# Nanobody substitutions against a RelE/ParE family toxin

The target is a type II toxin-antitoxin system RelE/ParE family toxin from Pseudomonadota.

Target sequence: MKRVFKTKTFDRWARKVVSDLLLCQAASEIEQGLFEADLGGGVCKKRVAVPGRGTSGSTRTLVAKKHRSAIFFLAGREKSQPGSDFSDKEVDATKIIASRLQAADAQKLDELLAAEILKEICNGK

Starting nanobody, numbered sequentially along the chain: QVQLQESGGGLVQAGGSLRLSCAASGSIGRIYLGGWYRQAPGKQREFVAISLVEDIGYAGSVKGRFTISRDNAKNTVYLQMNSLEPEDTAVYYCNVWDRNGEYWGQGTQVTVSA

Co-folded model of the target and the binder:
């Protein structure tokens, strides 16, 4: 039962695209090993289905999943956007940020929450 | 192997401004997080400003008065402090992340006189 976070940048993209409820379901599935691809560095690619957008996932996310107590949603894009998928540059940048967040202790996470750099979801509210 | 040097502190009258700099040297890579913390005598260290990539956050007590920025070409993090108050008196520490780790500066004193 890991804590689930969005970065401020991810949240700006997500709030008109995918609900927190769907992200919480995706995080639960990731904990069960259900995701599209393992990109290394604790980062996976995860599709998040959005109702009314078809039967397959309509969004793709990059998620840091290797923190012992946390999951971080770091990047998202809609499947219908121009271009195919996350670029190598986007994945590389995401993996660097993931490595630092996955190494953060609880005090650092609380500082990032207080600064509103991270937003916590899936906390039973 | 990585060294952070704060500068720009000093004594200033209330209402004045200071600009702190934190220059990283040595084997520092691209900076992904820059942050400023402060500690007043007898108090716990508190966060002041944090910049993570493009996301910026401030402590409520400094929001609107302080601005964090970063110059990656110079490996330097800045804190512009405007409308300073005596309560801003503290030692200010910079905090930096790169690909390989987290680093802290030695601190610079800011003293705001009434």
């Amino acid at each position: 039962m890991k804590r689930v976070f969005k970065t401020k940048t991810f949240d700006r993209w997500a709030r008109k695209v995918v609900s927190d409820l769907l992200l919480c379901q995706a995080a639960s599935e990731i904990e069960q090993g259900l995701f599209e691809a393992d990109l290394g560095g604790g980062v996976c690619k995860k599709r998040v289905a959005v109702p009314g957008r078809g039967t397959s996932g309509s969004t793709r996310t990059l998620v840091a999943k290797k923190h012992r107590s946390a999951i971080f949603f770091l990047a998202g894009r809609e499947k219908s956007q121009p271009g195919s998928d996350f670029s190598d540059k986007e994945v590389d940048a995401t993996k660097i940020i993931a490595s630092r967040l996955q190494a953060a202790d609880a005090q650092k996470l609380d500082e990032l929450l207080a600064a509103e750099i991270l937003k916590e979801i899936c906390n039973g509210k | 192997q990585v060294q952070l040097q704060e500068s720009g502190g000093g004594l200033v009258q209330a209402g004045g401004s200071l600009r702190l700099s934190c220059a990283a040297s040595g084997s520092i890579g691209r900076i992904y997080l820059g942050g400023w913390y402060r500690q007043a005598p007898g108090k716990q260290r508190e966060f002041v400003a944090i910049s993570l990539v493009e996301d910026i956050g401030y402590a409520g007590s400094v929001k609107g008065r302080f601005t964090i920025s970063r110059d990656n070409a110079k490996n330097t993090v800045y804190l512009q402090m405007n409308s300073l108050e005596p309560e801003d008196t503290a030692v200010y520490y910079c905090n930096v992340w790169d690909r390989n780790g987290e680093y802290w500066g030695q601190g610079t004193q800011v003293t705001v006189s009434a």

All structures and binding outcomes here are computed predictions, and none has been measured.

## Across the CDR loops

Does L33F+R99E+E102D raise, lower, or preserve binding to the target?

Prediction: Raises it. In the binder's CDR1, Leu33 grazes target Leu112, while Phe33 also reaches target Lys108. In CDR3, Glu99 rests against target Ile96, as Arg99 does. The shorter binder Asp102 gives up Glu102's salt bridge to target Lys108 and brushes target Arg100. Replacing a positive charge with a negative one may suit this basic region, but no substitution is tested alone. This mutant becomes the reference, the design against which new mutants are compared.

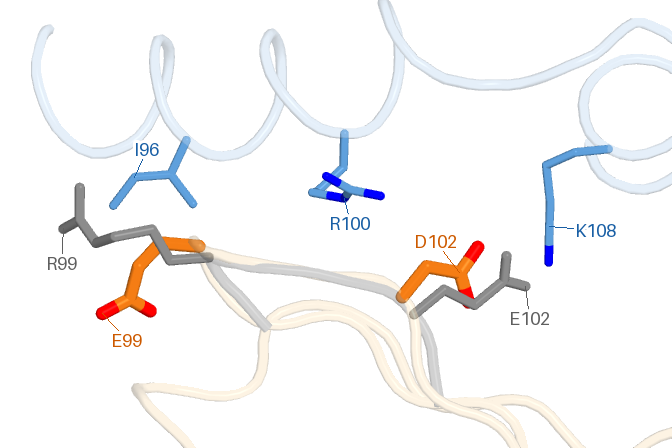
R99E+E102D near target Ile96, Arg100 and Lys108, with old side chains gray, new ones orange and target residues blue. Here and below, any dashes link polar atoms that lie close in one sampled model; some don't hold up in repeat predictions, and the text doesn't count them.

What's the effect of F33V+L52I+I56F on binding?

Prediction: Negative. Binder Val33 trades light contacts with target Lys108 and Leu112 for one with Ile97. In CDR2, Ile52 keeps Leu52's contact with target Ile117 and adds Ile97, but Phe56 lacks Ile56's backbone hydrogen bond to target Lys8. In the binder's framework, Tyr37 loses its hydrogen bond to target Glu111, and Phe47 leaves target Ala114. These losses may outweigh the added packing. The reference stays.

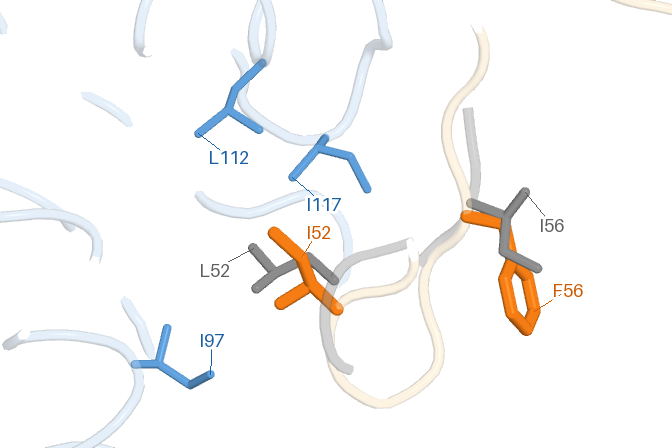
L52I+I56F near target Ile97, Leu112 and Ile117.

Is Y32N+I50V+D55R likely to strengthen binding?

Prediction: No, it probably weakens it greatly. The mutant cannot be placed reliably on the target, so its contacts are unknown. In the reference, binder Tyr32 lies against target Ile96 and Ile97, and binder Ile50 against target Glu111 and Leu112. Binder Asp55 hydrogen-bonds to target Thr9 and forms a salt bridge with Arg12. An arginine there could be repelled by target Lys8 and Arg12, though the other substitutions may contribute. All are dropped.

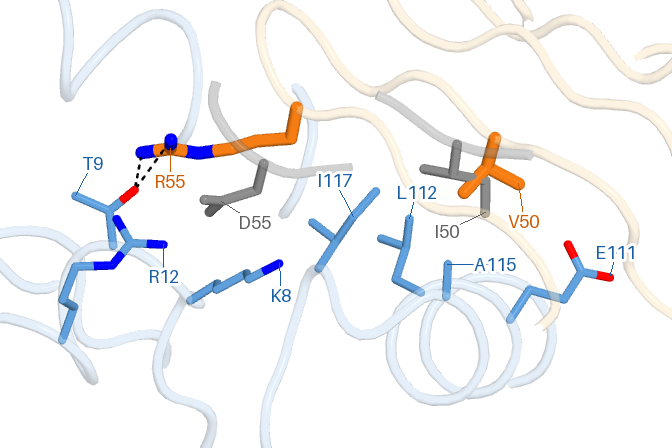
D55R+I50V near target Lys8, Thr9, Arg12, Glu111 and Leu112.

Does Y32V raise, lower, or preserve binding?

Prediction: Preserves it. Binder Val32 still meets target Ile96 but falls short of Ile97, and binder Ile50 slips away from target Leu112. A small hydrophobic side chain seems sufficient at this CDR1 position. With no gain, the reference keeps Tyr32.

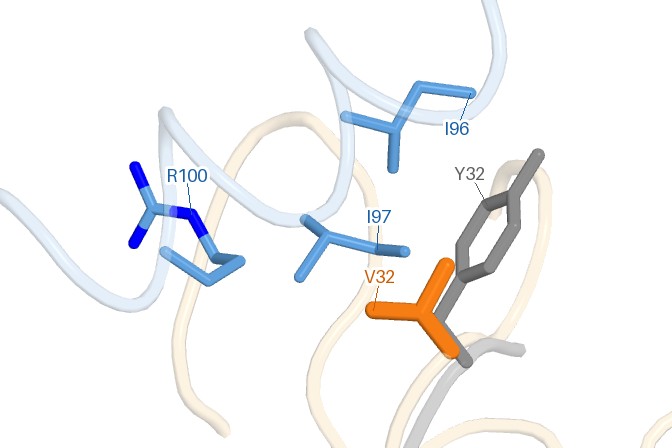
Y32V near target Ile96, Ile97 and Arg100.

## Around target Ile96, Ile97 and Ile117

What's the effect of I50S+L52F+D102S on binding?

Prediction: Strongly negative. No dependable arrangement of the complex emerges. In the reference, binder Ile50 covers target Glu111 and Leu112, binder Leu52 meets target Ile117, and binder Asp102 grazes target Arg100. A small polar serine and a rigid ring may spoil CDR2's hydrophobic fit, but their effects cannot be separated from the lost CDR3 charge. The reference stays.

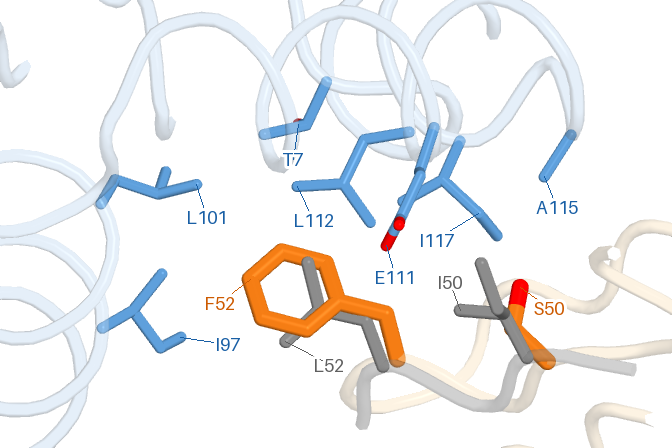
L52F+I50S near target Ile97, Leu101, Glu111, Leu112 and Ile117.

Is L52W likely to strengthen binding?

Prediction: No, it probably weakens it. Binder Trp52 extends Leu52's contact with target Ile117 to Ile97 and Leu101, yet binder Ile56 loses its backbone hydrogen bond to target Lys8. The large ring may shift CDR2 enough to cost more than it adds. Leu52 remains.

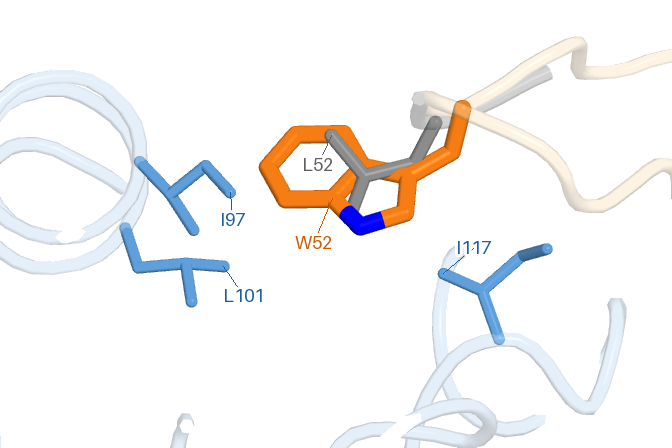
L52W near target Ile97, Leu101 and Ile117.

Does Y32F+D98L raise, lower, or preserve binding?

Prediction: Preserves it. Binder Phe32 keeps the contact with target Ile96 and loses Ile97, much as valine does, suggesting that the tyrosine hydroxyl is dispensable. In CDR3, Leu98 only skims target Arg100, just like Asp98. Neither substitution is kept.

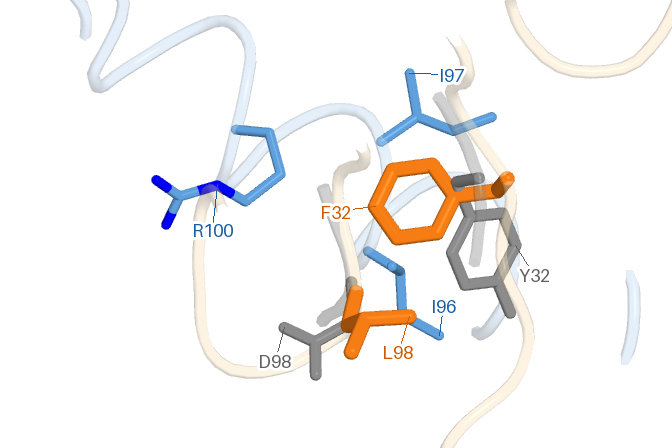
Y32F+D98L near target Ile96, Ile97 and Arg100.

What's the effect of G57A+N95S on binding?

Prediction: Strongly negative. Binder Gly57 lightly meets target Ala115 and Ile117, whereas Ala57 sits firmly against Ile117. Binder Ser95 loses Asn95's faint contact with target Lys108, and binder Phe47 leaves target Ala114. These modest changes do not explain so large a drop. CDR2 may need glycine's small size or flexibility, but the serine could also be responsible. The reference stays.

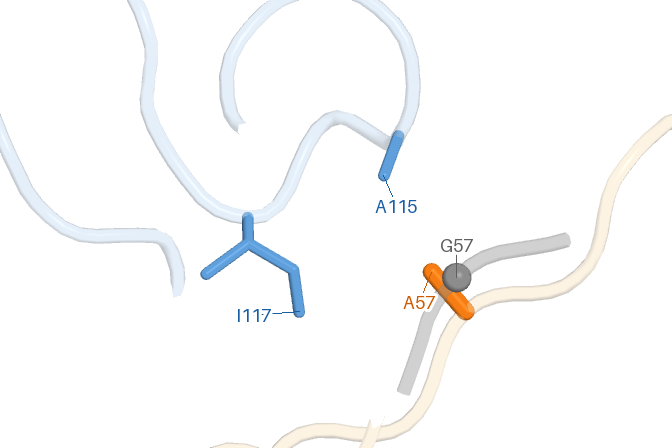
G57A near target Ala115 and Ile117.

## The CDR3 tip and the CDR2 face

Is N100Q likely to strengthen binding?

Prediction: No, probably neutral. Binder Asn100, in CDR3, makes no lasting contact with the target, and the longer Gln100 just reaches target Arg100. So marginal a contact seems to add little, and Asn100 is retained.

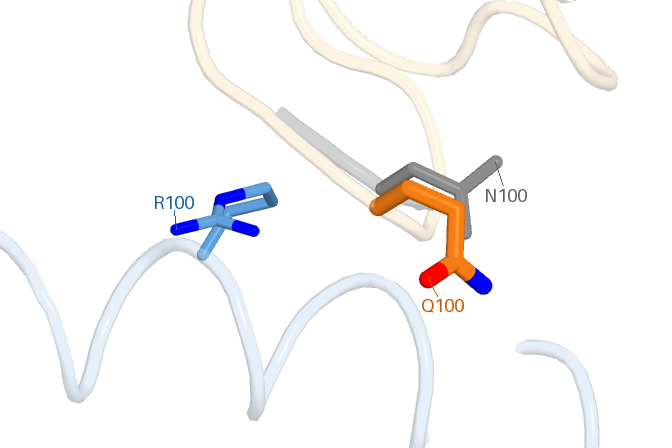
N100Q near target Arg100.

Does I50H raise, lower, or preserve binding?

Prediction: Lowers it. Binder His50 keeps Ile50's contacts with target Glu111 and Leu112 and adds Ile117, while binder framework Arg45 gains a salt bridge to target Glu111. The contacts alone would suggest a gain. One possible explanation is the cost of burying a polar ring in a largely hydrophobic site. Ile50 stays.

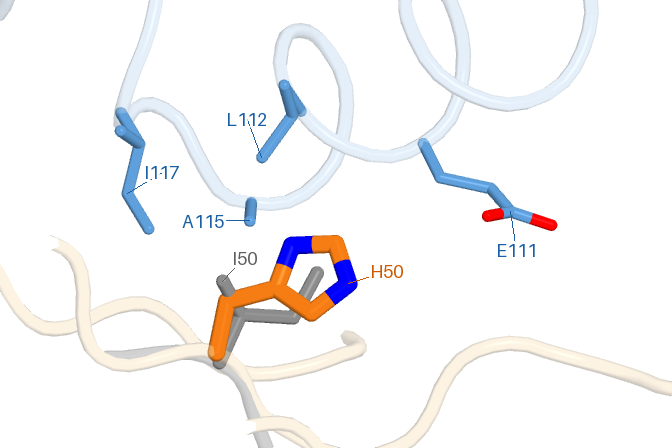
I50H near target Glu111, Leu112, Ala115 and Ile117.

What's the effect of V53W on binding?

Prediction: Neutral. In the binder's CDR2, Trp53 lies against target Ile97, as Val53 does, and also reaches Ala93. Binder Asp55 loses its salt bridge to target Arg12. There appears to be room for a large side chain here but no net reward, so the reference is unchanged.

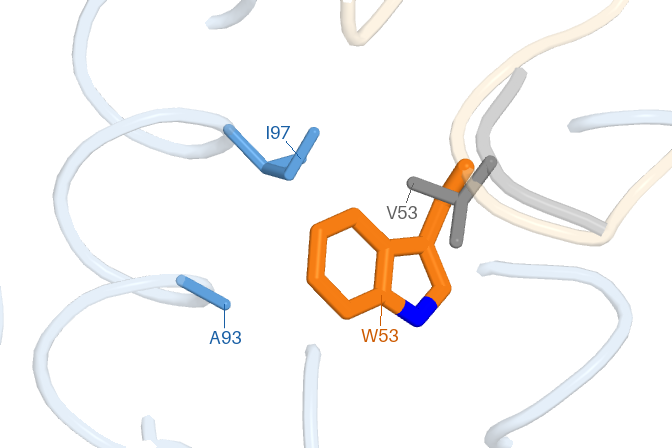
V53W near target Ala93 and Ile97.

Is D55N likely to strengthen binding?

Prediction: No, it probably weakens it. Binder Asn55 keeps the hydrogen bonds to target Thr9 and the contacts with Lys8 and Ile117, but loses the Arg12 salt bridge and close packing against Thr9. V53W loses that bridge without a net cost, so aspartate's advantage may also involve stronger hydrogen bonds or general attraction to this basic patch. Asp55 stays.

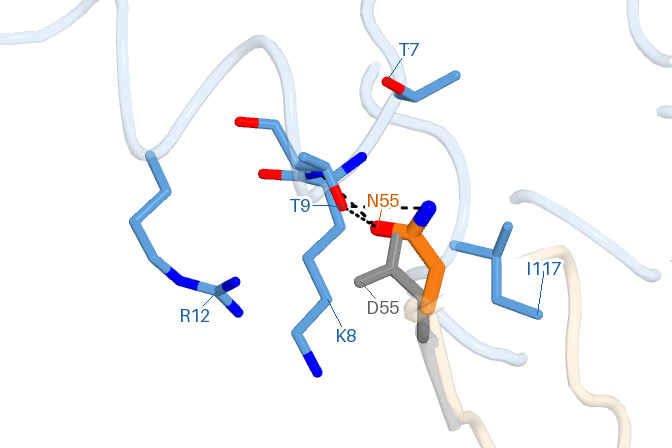
D55N near target Lys8, Thr9, Arg12 and Ile117.

Does V53W+I56V+G57L raise, lower, or preserve binding?

Prediction: Lowers it sharply. The modelled complex is too uncertain to show what becomes of binder Ile56's backbone bond to target Lys8, or of binder Gly57's light contacts with target Ala115 and Ile117. Since V53W alone is neutral, suspicion falls on the other substitutions or on the combination. Leucine may crowd the space beside target Ile117. The mutant is set aside.

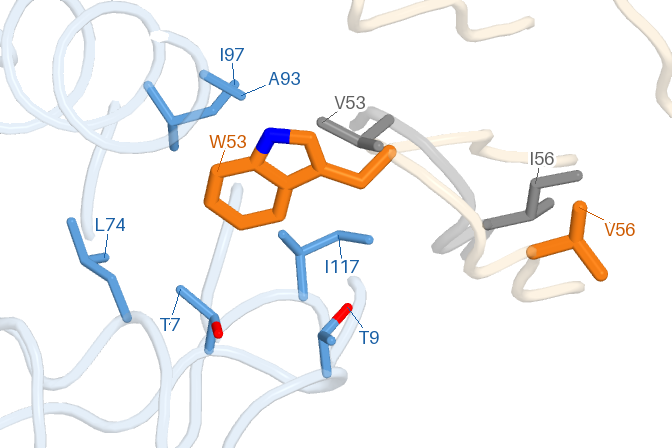
V53W+I56V near target Thr7, Thr9, Ala93, Ile97 and Ile117.

## The margins of the loops

What's the effect of G101Q on binding?

Prediction: Positive. Binder Gly101 grazes target Arg100, while Gln101 has no persistent target contact. Elsewhere, binder Phe33 settles against target Ile96 and Arg100, and binder framework Lys63 forms a salt bridge with target Glu116. Binder Asp55 loses its bridge to target Arg12, and binder Glu99 leaves target Ile96. The benefit is presumably indirect, perhaps from reshaping or stiffening CDR3. This mutant becomes the reference.

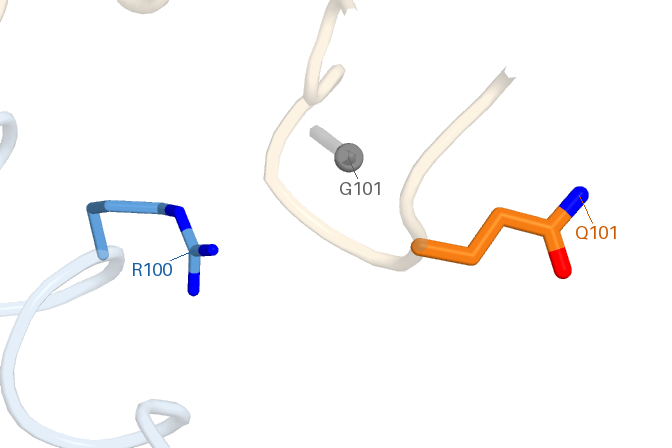
G101Q near target Arg100.

Is Y58L likely to strengthen binding?

Prediction: No, it probably weakens it. At the end of the binder's CDR2, Tyr58 brushes target Ala114 and Ala115, and Leu58 only Ala115. Binder Phe33 loses target Ile96 and Arg100, and binder Ile50 loses target Ile117. Binder Asp55 and Glu99 recover their contacts with target Arg12 and Ile96, and binder Asn100 gains a backbone hydrogen bond to target Arg100, apparently without compensating. Tyr58 may help position the binder, and it stays.

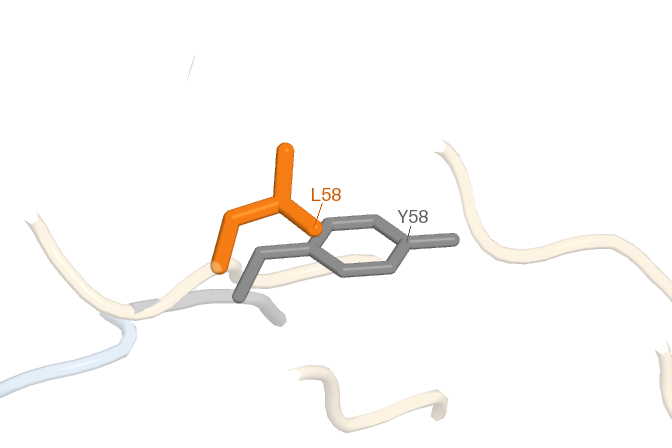
Close-up of Y58L, with no target residue near enough to be drawn.

Does G29S+V53G raise, lower, or preserve binding?

Prediction: Raises it. In CDR1, neither Gly29 nor Ser29 holds a contact with the target. Binder Gly53 only grazes target Ile97, which binder Leu52 now lies against. Binder Trp97 moves from target Ser99 to Lys108, and binder Glu99 takes up target Ser99. Binder Tyr32 loses target Ile96, and binder Ile50 loses target Leu112. Glycine may let CDR2 settle differently, but serine could contribute through CDR1's shape. Both substitutions enter the reference.

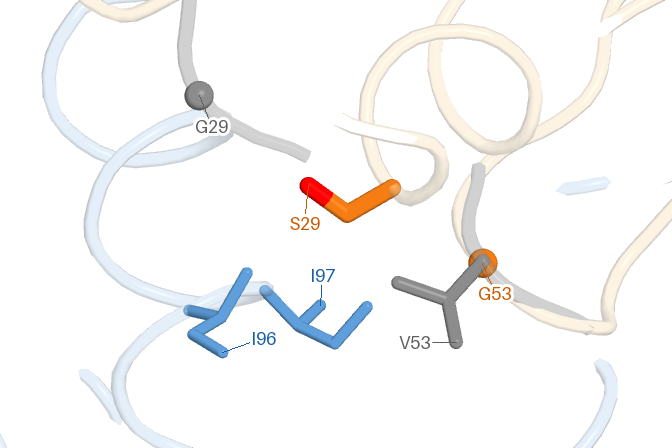
V53G+G29S near target Ile96 and Ile97.

What's the effect of G53L+I56T on binding?

Prediction: Strongly negative. Binder Leu53 restores firm contact with target Ile97, and binder Thr56 keeps the backbone bond to target Lys8. Binder Tyr32 and Ile50 regain target Ile96 and Leu112, and binder Trp97 moves from target Lys108 back to Ser99. Binder Glu99 loses both target Ser99 and a salt bridge to target Arg100. This largely reverses the preceding rearrangement, but does not fully explain the size of the drop. Since position 53 tolerates tryptophan in an earlier reference, bulk alone is a doubtful cause, and the loss of Ile56 may matter. The reference stays.

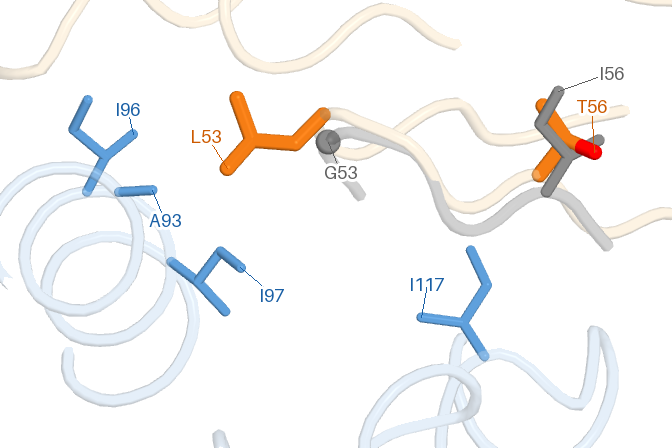
I56T+G53L near target Ala93, Ile96, Ile97 and Ile117.

## The assembled interface

The best design carries G29S+L33F+V53G+R99E+G101Q+E102D. Its predicted binding is far better than that of the starting nanobody, and its interface is modelled with confidence.

Final sequence: QVQLQESGGGLVQAGGSLRLSCAASGSISRIYFGGWYRQAPGKQREFVAISLGEDIGYAGSVKGRFTISRDNAKNTVYLQMNSLEPEDTAVYYCNVWDENQDYWGQGTQVTVSA

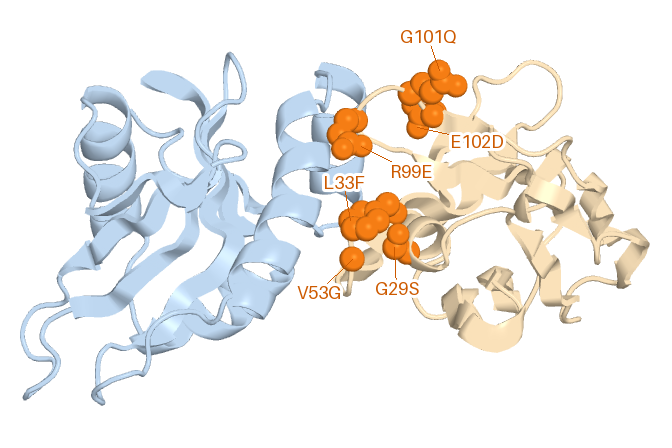
The whole final complex, with the target pale blue, the binder pale orange and side chains that differ from the start as orange spheres.

The predictions favor a hydrophobic center on the binder. Phe33 covers target Ile96, Ile97 and Arg100, Leu52 meets target Ile97, Leu101 and Ile117, and Ile50 meets target Glu111 and Ile117. Binder Trp97 lies against target Arg100 and Lys108. In the framework, Tyr37 hydrogen-bonds to target Glu111, Phe47 covers target Glu111, Ala114 and Ala115, and Lys63 pairs with target Glu116.

Near the target's basic residues, the predictions favor acidic side chains. Binder Asp55 hydrogen-bonds to target Thr9, beside the backbone bond from binder Ile56 to target Lys8. In the final model, binder Glu99 and Asp102 form salt bridges with target Arg100 and Lys108, respectively. Away from the main contacts, the predictions favor binder Gln101, Tyr58 and the combination of Ser29 with Gly53, while binder positions 32, 98 and 100 tolerate the replacements tried.

The predictions argue against a polar ring at binder position 50, a bulky ring at 52 and removing the negative charge at 55. Binder Ile56 and Gly57 are safest left alone, since every mutant altering either fares worse, although always alongside other substitutions. Added contacts are not enough to improve predicted binding here, and the fit of CDR2 as a whole appears to matter more.